Engineer: The target is a SUF system NifU family Fe-S cluster assembly protein from the DPANN group, or possibly one domain of it: MNENLNPSFTGEGIYKENILDHYKNPHNRGKIANADIEFTENNPLCGDVITVDMKLDDNKIVDVKFNGQGCAISQAAMSMLTDEIKGKTLEQIKKINREDIVKLLGIEVGPVRTKCVVLGLVAVKEGIKEFEK

The starting minibinder has 78 residues: SRTPFQEEWERDAMRMLERSLRNVREAHKKSPAALRAALEIFFGDIIFARVIMGPYLSPEAIRRVERYAAIHEEYLAQ

Structure prediction before any mutation:
């Protein structure tokens, strides 16, 4: 009983399965015609290029899509992030930090991969910043 | 001995790694900076195959993943 409840092994397995699902069946991949926010971010260190499209209604994200290229883990992270921000206000999204993205993944990915998996959050936040100017 | 589910994940892993390696080859033709960026993506995909996809891959598929890792190391040695 106790060995089957080891949080480290059990947690990692569950998170790996969730990551695979988001990799295989990405949520919210695509484009939004007439998006209120469209922003592209890249990271030269990891080669990822992510574009995010967001549609707003009364300061809330009512639709979000992403596209671009990158390593598999960063694509899975963006799928998770877009699920997380849909329905939230811009102010709620500004409070999401890099540690929250790591928590969504639930696994450790190392310092270089961390910059790749948070690229989508950077794109979202910079897009909001440009929109609010 | 492989299930249809395991065969699908093995196919997905190989497709991902072949695409990533193709991008490395194309970037190599462009510039050292493009090559370095593509190699980082390729390395990330190799780790993804090992760590995330690994529980669903046969030992034979894992050996194929390691051949891609060897190719990545060859690029770094240049």
């Amino acid at each position: 009983m106790n060995e089957n409840l080891n949080p480290s092994f059990t947690g990692e397995g569950i998170y790996k399965e969730n990551i695979l699902d988001h990799y295989k069946n990405p949520h919210n991949r695509g484009k939004i015609a007439n998006a209120d926010i469209e922003f592209t971010e890249n990271n030269p260190l990891c080669g990822d290029v992510i574009t995010v499209d967001m549609k707003l209604d009364d300061n809330k994200i009512v639709d979000v899509k992403f596209n671009g290229q990158g390593c598999a883990i960063s694509q899975a992270a963006m799928s998770m992030l877009t699920d997380e921000i849909k329905g939230k206000t811009l102010e709620q999204i500004k409070k999401i930090n890099r540690e929250d993205i790591v928590k969504l993944l639930g696994i450790e990915v190392g310092p270089v991969r961390t910059k790749c998996v948070v690229l989508g959050l950077v794109a979202v936040k910079e897009g909001i910043k440009e929109f609010e100017k | 001995s492989r299930t249809p589910f395991q065969e699908e994940w093995e196919r997905d892993a190989m497709r991902m790694l072949e695409r990533s390696l193709r991008n490395v080859r194309e970037a190599h033709k462009k510039s050292p900076a493009a090559l370095r960026a593509a190699l980082e993506i390729f390395f990330g995909d190799i780790i993804f195959a090992r760590v995330i996809m690994g529980p669903y891959l046969s030992p034979e598929a894992i050996r194929r993943v390691e051949r891609y890792a060897a190719i990545h190391e060859e690029y770094l040695a240049q």

Where do they meet?

Analyst: Binder helices 1 and 2 lie against a site that includes the target's helical residues I19, L20, Y23, A72 and I73, with charged K16, E17 and K24 nearby. Helix 2 also reaches target loop residues L45, C46, G70 and C71, as well as R113. All structures and outcomes here are computer predictions, with nothing measured in a lab.

Engineer: What does D45->L/F48->T do in the first round?

Analyst: It ranks far worse, so the start remains the current lead. Binder D45 touches target C71 and hydrogen-bonds to the backbone of A72, while binder F48 nestles among target I19, L20, Y23, A72 and I73. The variant cannot be placed reliably. Losing either the hydrogen bond or the large ring could be responsible.

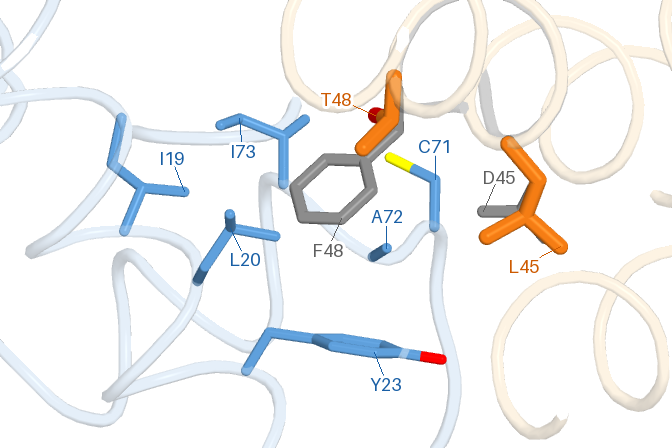
D45->L/F48->T laid onto the earlier pose near target L20, Y23, C71 and A72, with old side chains gray, new ones orange and target residues blue. These views use one predicted model apiece and draw its polar contacts as dashes; the text follows the consensus of the predictions, so the two can differ.

Engineer: And E8->D/E40->N, one mutation in each helix?

Analyst: The modelled interface improves, making this the current lead. Binder E8 has a salt bridge to target K24, which the shorter D8 only grazes. Binder N40 replaces a salt bridge to target R113 with a hydrogen bond and adds hydrogen bonds to the backbone of target L45 and C46. A compact amide may suit that loop, though neither mutation is tested alone.

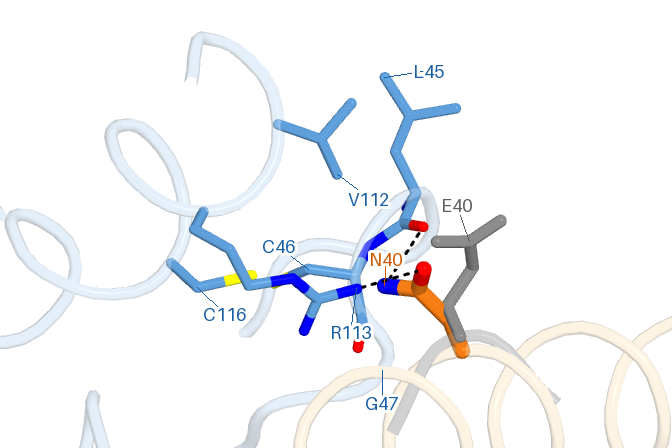
E40->N beside target L45, C46 and R113.

Engineer: How about I52->L/M53->L in helix 2?

Analyst: That pair ranks far worse and is dropped. Binder I52 rests against target K16, I19 and L20, and binder M53 against target Y23. With the leucines, no dependable pose emerges. Both positions stay hydrophobic, which suggests that shape matters for at least one.

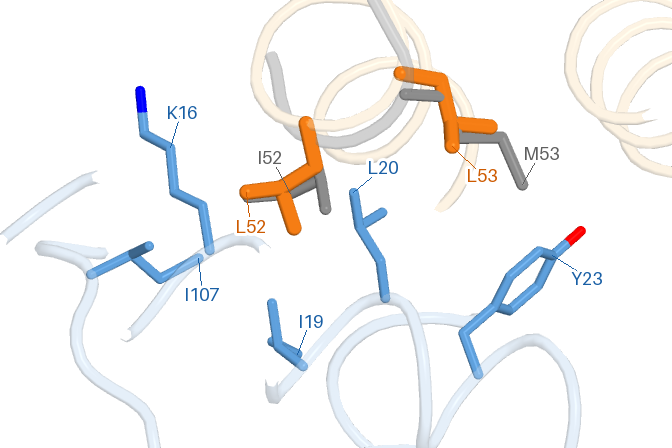
I52->L/M53->L near target K16, I19, L20 and Y23.

Engineer: What happens with D12->F in helix 1?

Analyst: The modelled interface deteriorates, so D12 stays. The aspartate forms a salt bridge with target K24. Phenylalanine instead leans on target Y23 and K24, and binder D45 loses its packing against target C71. The added nonpolar contact apparently fails to repay those losses.

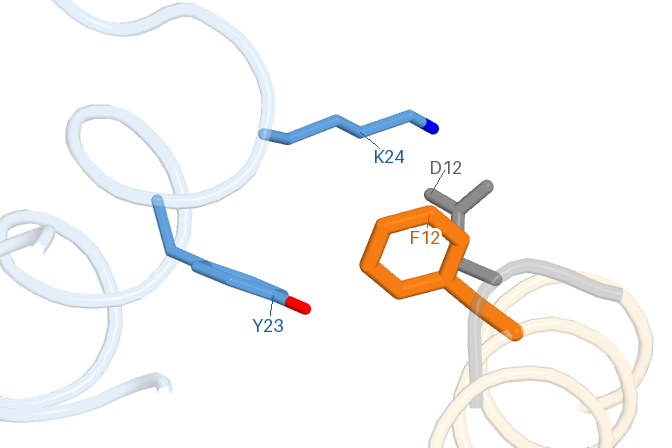
D12->F beside target Y23 and K24.

Engineer: What about N40->M?

Analyst: It ranks far below the current lead, which keeps N40. The asparagine hydrogen-bonds to target R113 and the backbone of L45 and C46, whereas the methionine variant has no trustworthy placement. A longer, nonpolar side chain probably cannot stand in for the amide at this loop.

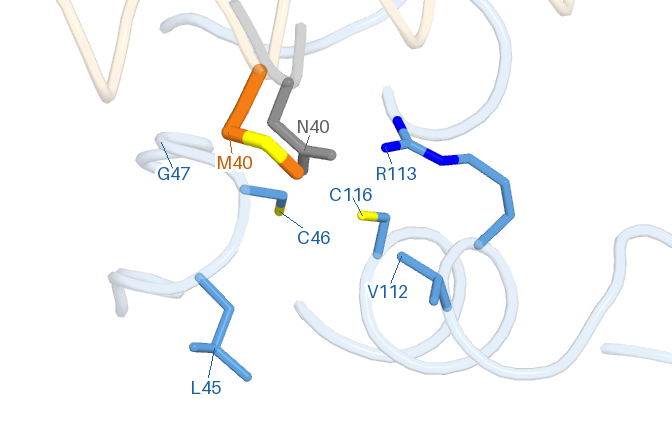
N40->M near target L45, C46 and R113.

Engineer: How does I47->W in helix 2 fare?

Analyst: It ranks better and is carried forward. Binder I47 has no consistent target contact, but tryptophan reaches target I73, V109 and R113. Its broad ring plausibly covers surface that isoleucine leaves open, outweighing the loss of a backbone hydrogen bond between binder N40 and target R113.

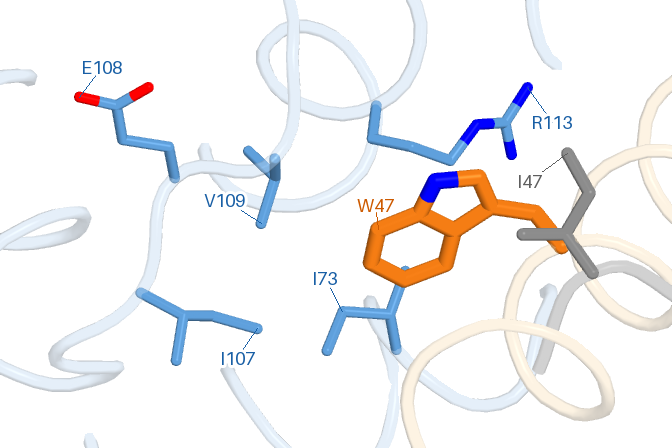
I47->W with target I73, V109 and R113.

Engineer: And its neighbor, F48->L?

Analyst: The modelled interface deteriorates sharply, and F48 is retained. Its ring contacts target I19, L20, Y23, A72 and I73, and with leucine the binder's position becomes uncertain. Hydrophobicity alone seems insufficient in this pocket, which probably needs the ring's size and flatness.

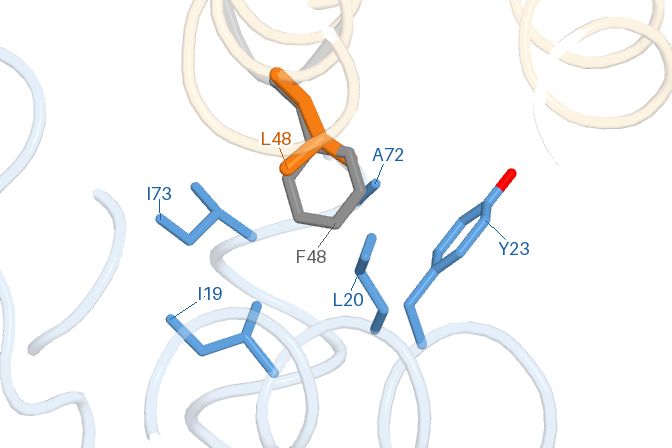
F48->L among target I19, L20, Y23, A72 and I73.

Engineer: What comes of W9->I/D45->Y?

Analyst: A far worse ranking, so the current lead stands. Binder I9 touches target L20 and K24, as W9 does. Binder Y45 lies against target C71 and A72, but hydrogen-bonds to the backbone of G70 instead of A72. Binder I41 also loses target C71, and binder M53 loses target Y23. The bulky tyrosine may displace helix 2, although this round cannot separate the mutations.

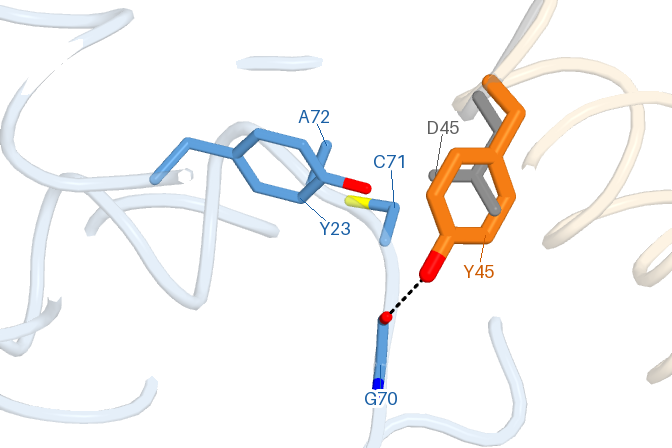
D45->Y near target G70, C71 and A72.

Engineer: What about E7->F/N23->I, both in helix 1?

Analyst: The ranking is about the same, and neither is kept. Neither original residue has a steady target contact. Binder F7 now meets target K24, and binder W9 and D12 gain contacts with target Y23, while binder I23 stays unengaged. The contacts do not explain why these additions bring no benefit.

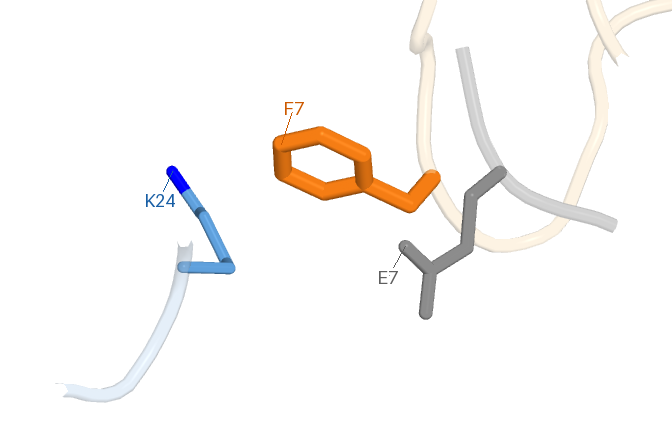
E7->F beside target K24.

Engineer: And W9->I by itself?

Analyst: The modelled interface improves, and I9 joins the current lead. Tryptophan touches target L20 and K24, and isoleucine only L20, so the contacts offer no clear reason. The result does point to D45->Y as the likely problem in the earlier pair.

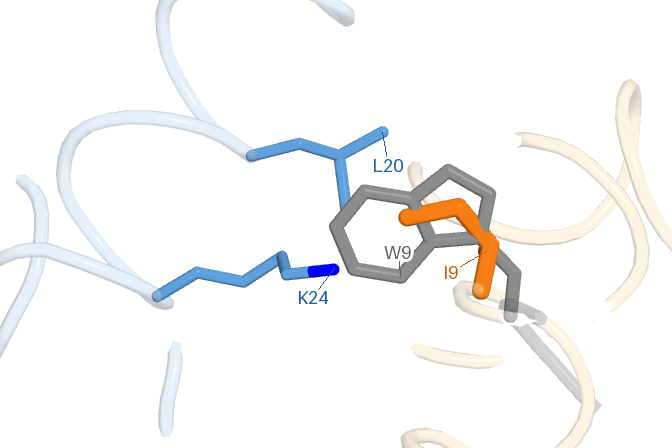
W9->I near target L20 and K24.

Engineer: Where does D45->V/W47->D land?

Analyst: Far below the current lead, so both are discarded. Binder V45 loses the aspartate's hold on target C71 and A72. Binder D47 makes a salt bridge to target R113 but gives up the ring's contacts with I73 and V109. Binder N40 and I41 also lose packing against the target loops. The new charge pair does not appear to compensate, and either mutation could be at fault.

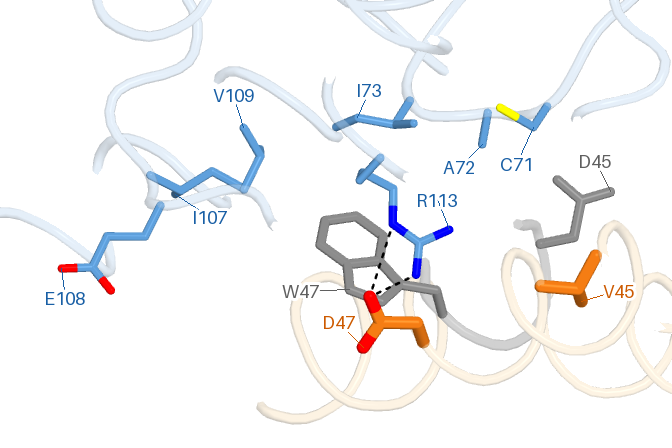
D45->V/W47->D with target C71, A72, I73, V109 and R113.

Engineer: What does N23->R do?

Analyst: It leaves the ranking essentially level and is not adopted. Binder N23 has no lasting target contact, and arginine merely brushes target Q69. The position is probably too peripheral to matter much.

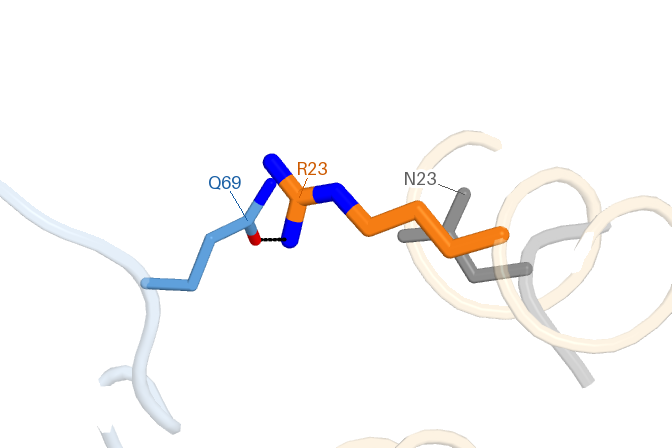
N23->R near target Q69.

Engineer: How about D12->E/M53->N?

Analyst: The modelled interface deteriorates greatly, leaving the current lead in place. Binder E12 still touches target K24 but lacks D12's salt bridge, despite having the same charge. Binder M53 lies against target L20 and Y23, whereas the shorter, polar N53 hardly reaches L20. Altered charge geometry, lost hydrophobic cover or both could explain the drop.

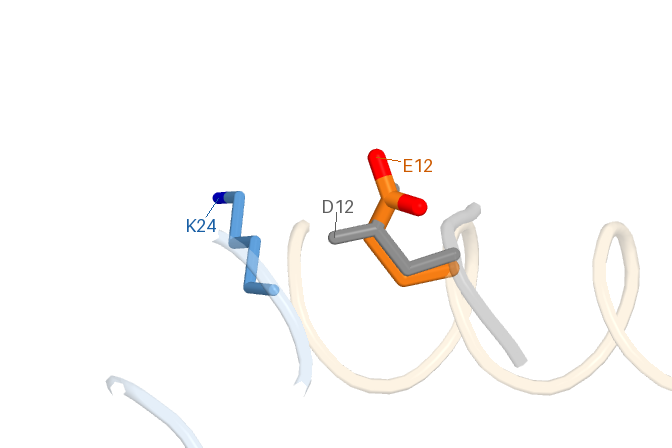
D12->E beside target K24.

Engineer: And D45->F alone?

Analyst: It ranks far worse, so D45 remains. Phenylalanine keeps contact with target C71 but cannot make the hydrogen bond to the A72 backbone, and binder I41 loses target G70 and C71. Together with the leucine, tyrosine and valine variants, this suggests that the spot needs a small hydrogen-bond acceptor.

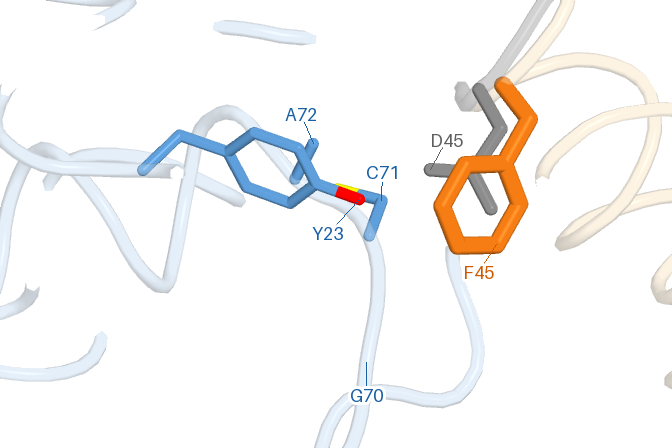
D45->F near target G70, C71 and A72.

Engineer: What follows from F5->R/D8->E in helix 1?

Analyst: This pair ranks better and becomes the current lead. Binder F5 has no stable target contact, while R5 forms salt bridges with target E17 and D21. Binder D8, which by this round has a salt bridge to target K24, reverts to a glutamate that only skims it. Matching the acidic patch is a plausible source of the gain, but R5 is not tested separately.

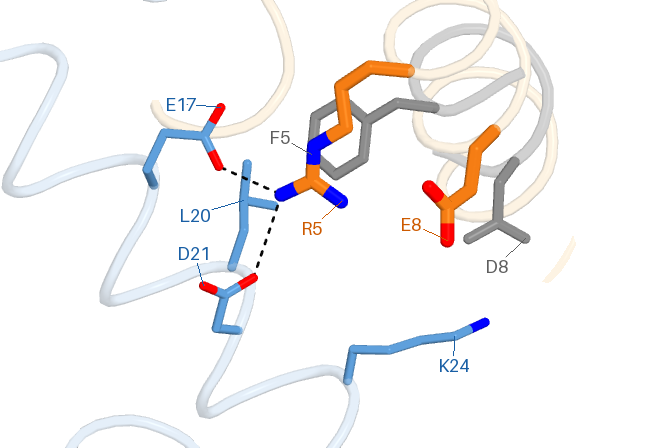
F5->R/D8->E with target E17, D21 and K24.

Engineer: What about A37->T in helix 2?

Analyst: The modelled interface holds about steady, and A37 stays. Alanine sits at the fringe of target C46 and G47, and threonine settles more closely against G47. That extra contact is apparently too modest to matter.

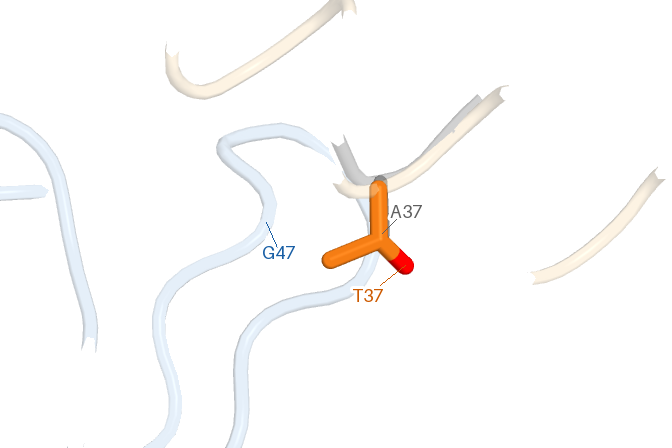
A37->T beside target G47.

Engineer: Which design ranks best overall?

Analyst: The one carrying F5->R/W9->I/E40->N/I47->W, with binder position 8 back at its original glutamate. It ranks far better than the start, and its interface is confidently predicted. Its sequence is: SRTPRQEEIERDAMRMLERSLRNVREAHKKSPAALRAALNIFFGDIWFARVIMGPYLSPEAIRRVERYAAIHEEYLAQ

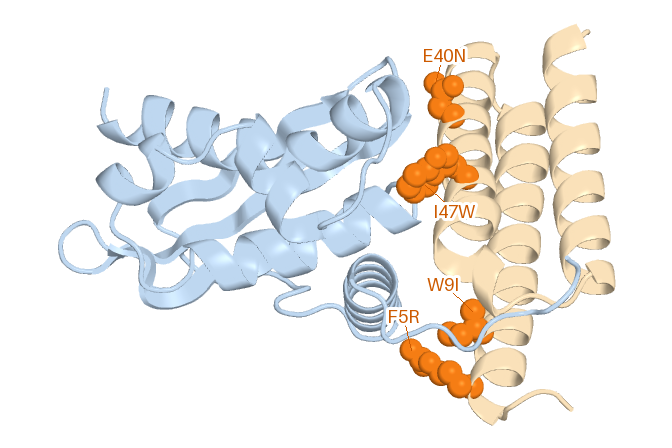
The whole final complex, with the target pale blue, the binder pale orange and side chains that differ from the start as orange spheres.

Engineer: So what does this target want from a binder?

Analyst: The predictions favor a hydrophobic center on binder helix 2. Aromatic F48 fills the pocket around target L20, Y23 and I73, and a large W47 extends toward target V109 and R113. Binder I52 and M53 add nonpolar cover, though the evidence for each comes from paired mutations. At the target loops, the predictions favor short polar side chains that bond to backbone: binder N40 at target L45, and binder D45 at target A72.

On helix 1, they favor isoleucine over tryptophan at position 9, along with complementary charges: binder D12 facing target K24, and probably binder R5 facing target E17 and D21. They argue against shrinking binder F48, putting bulky or nonpolar residues at binder positions 12, 40 or 45, and assuming that a chemically similar replacement is harmless. Extra contacts from binder positions 7, 23 and 37 bring little predicted benefit.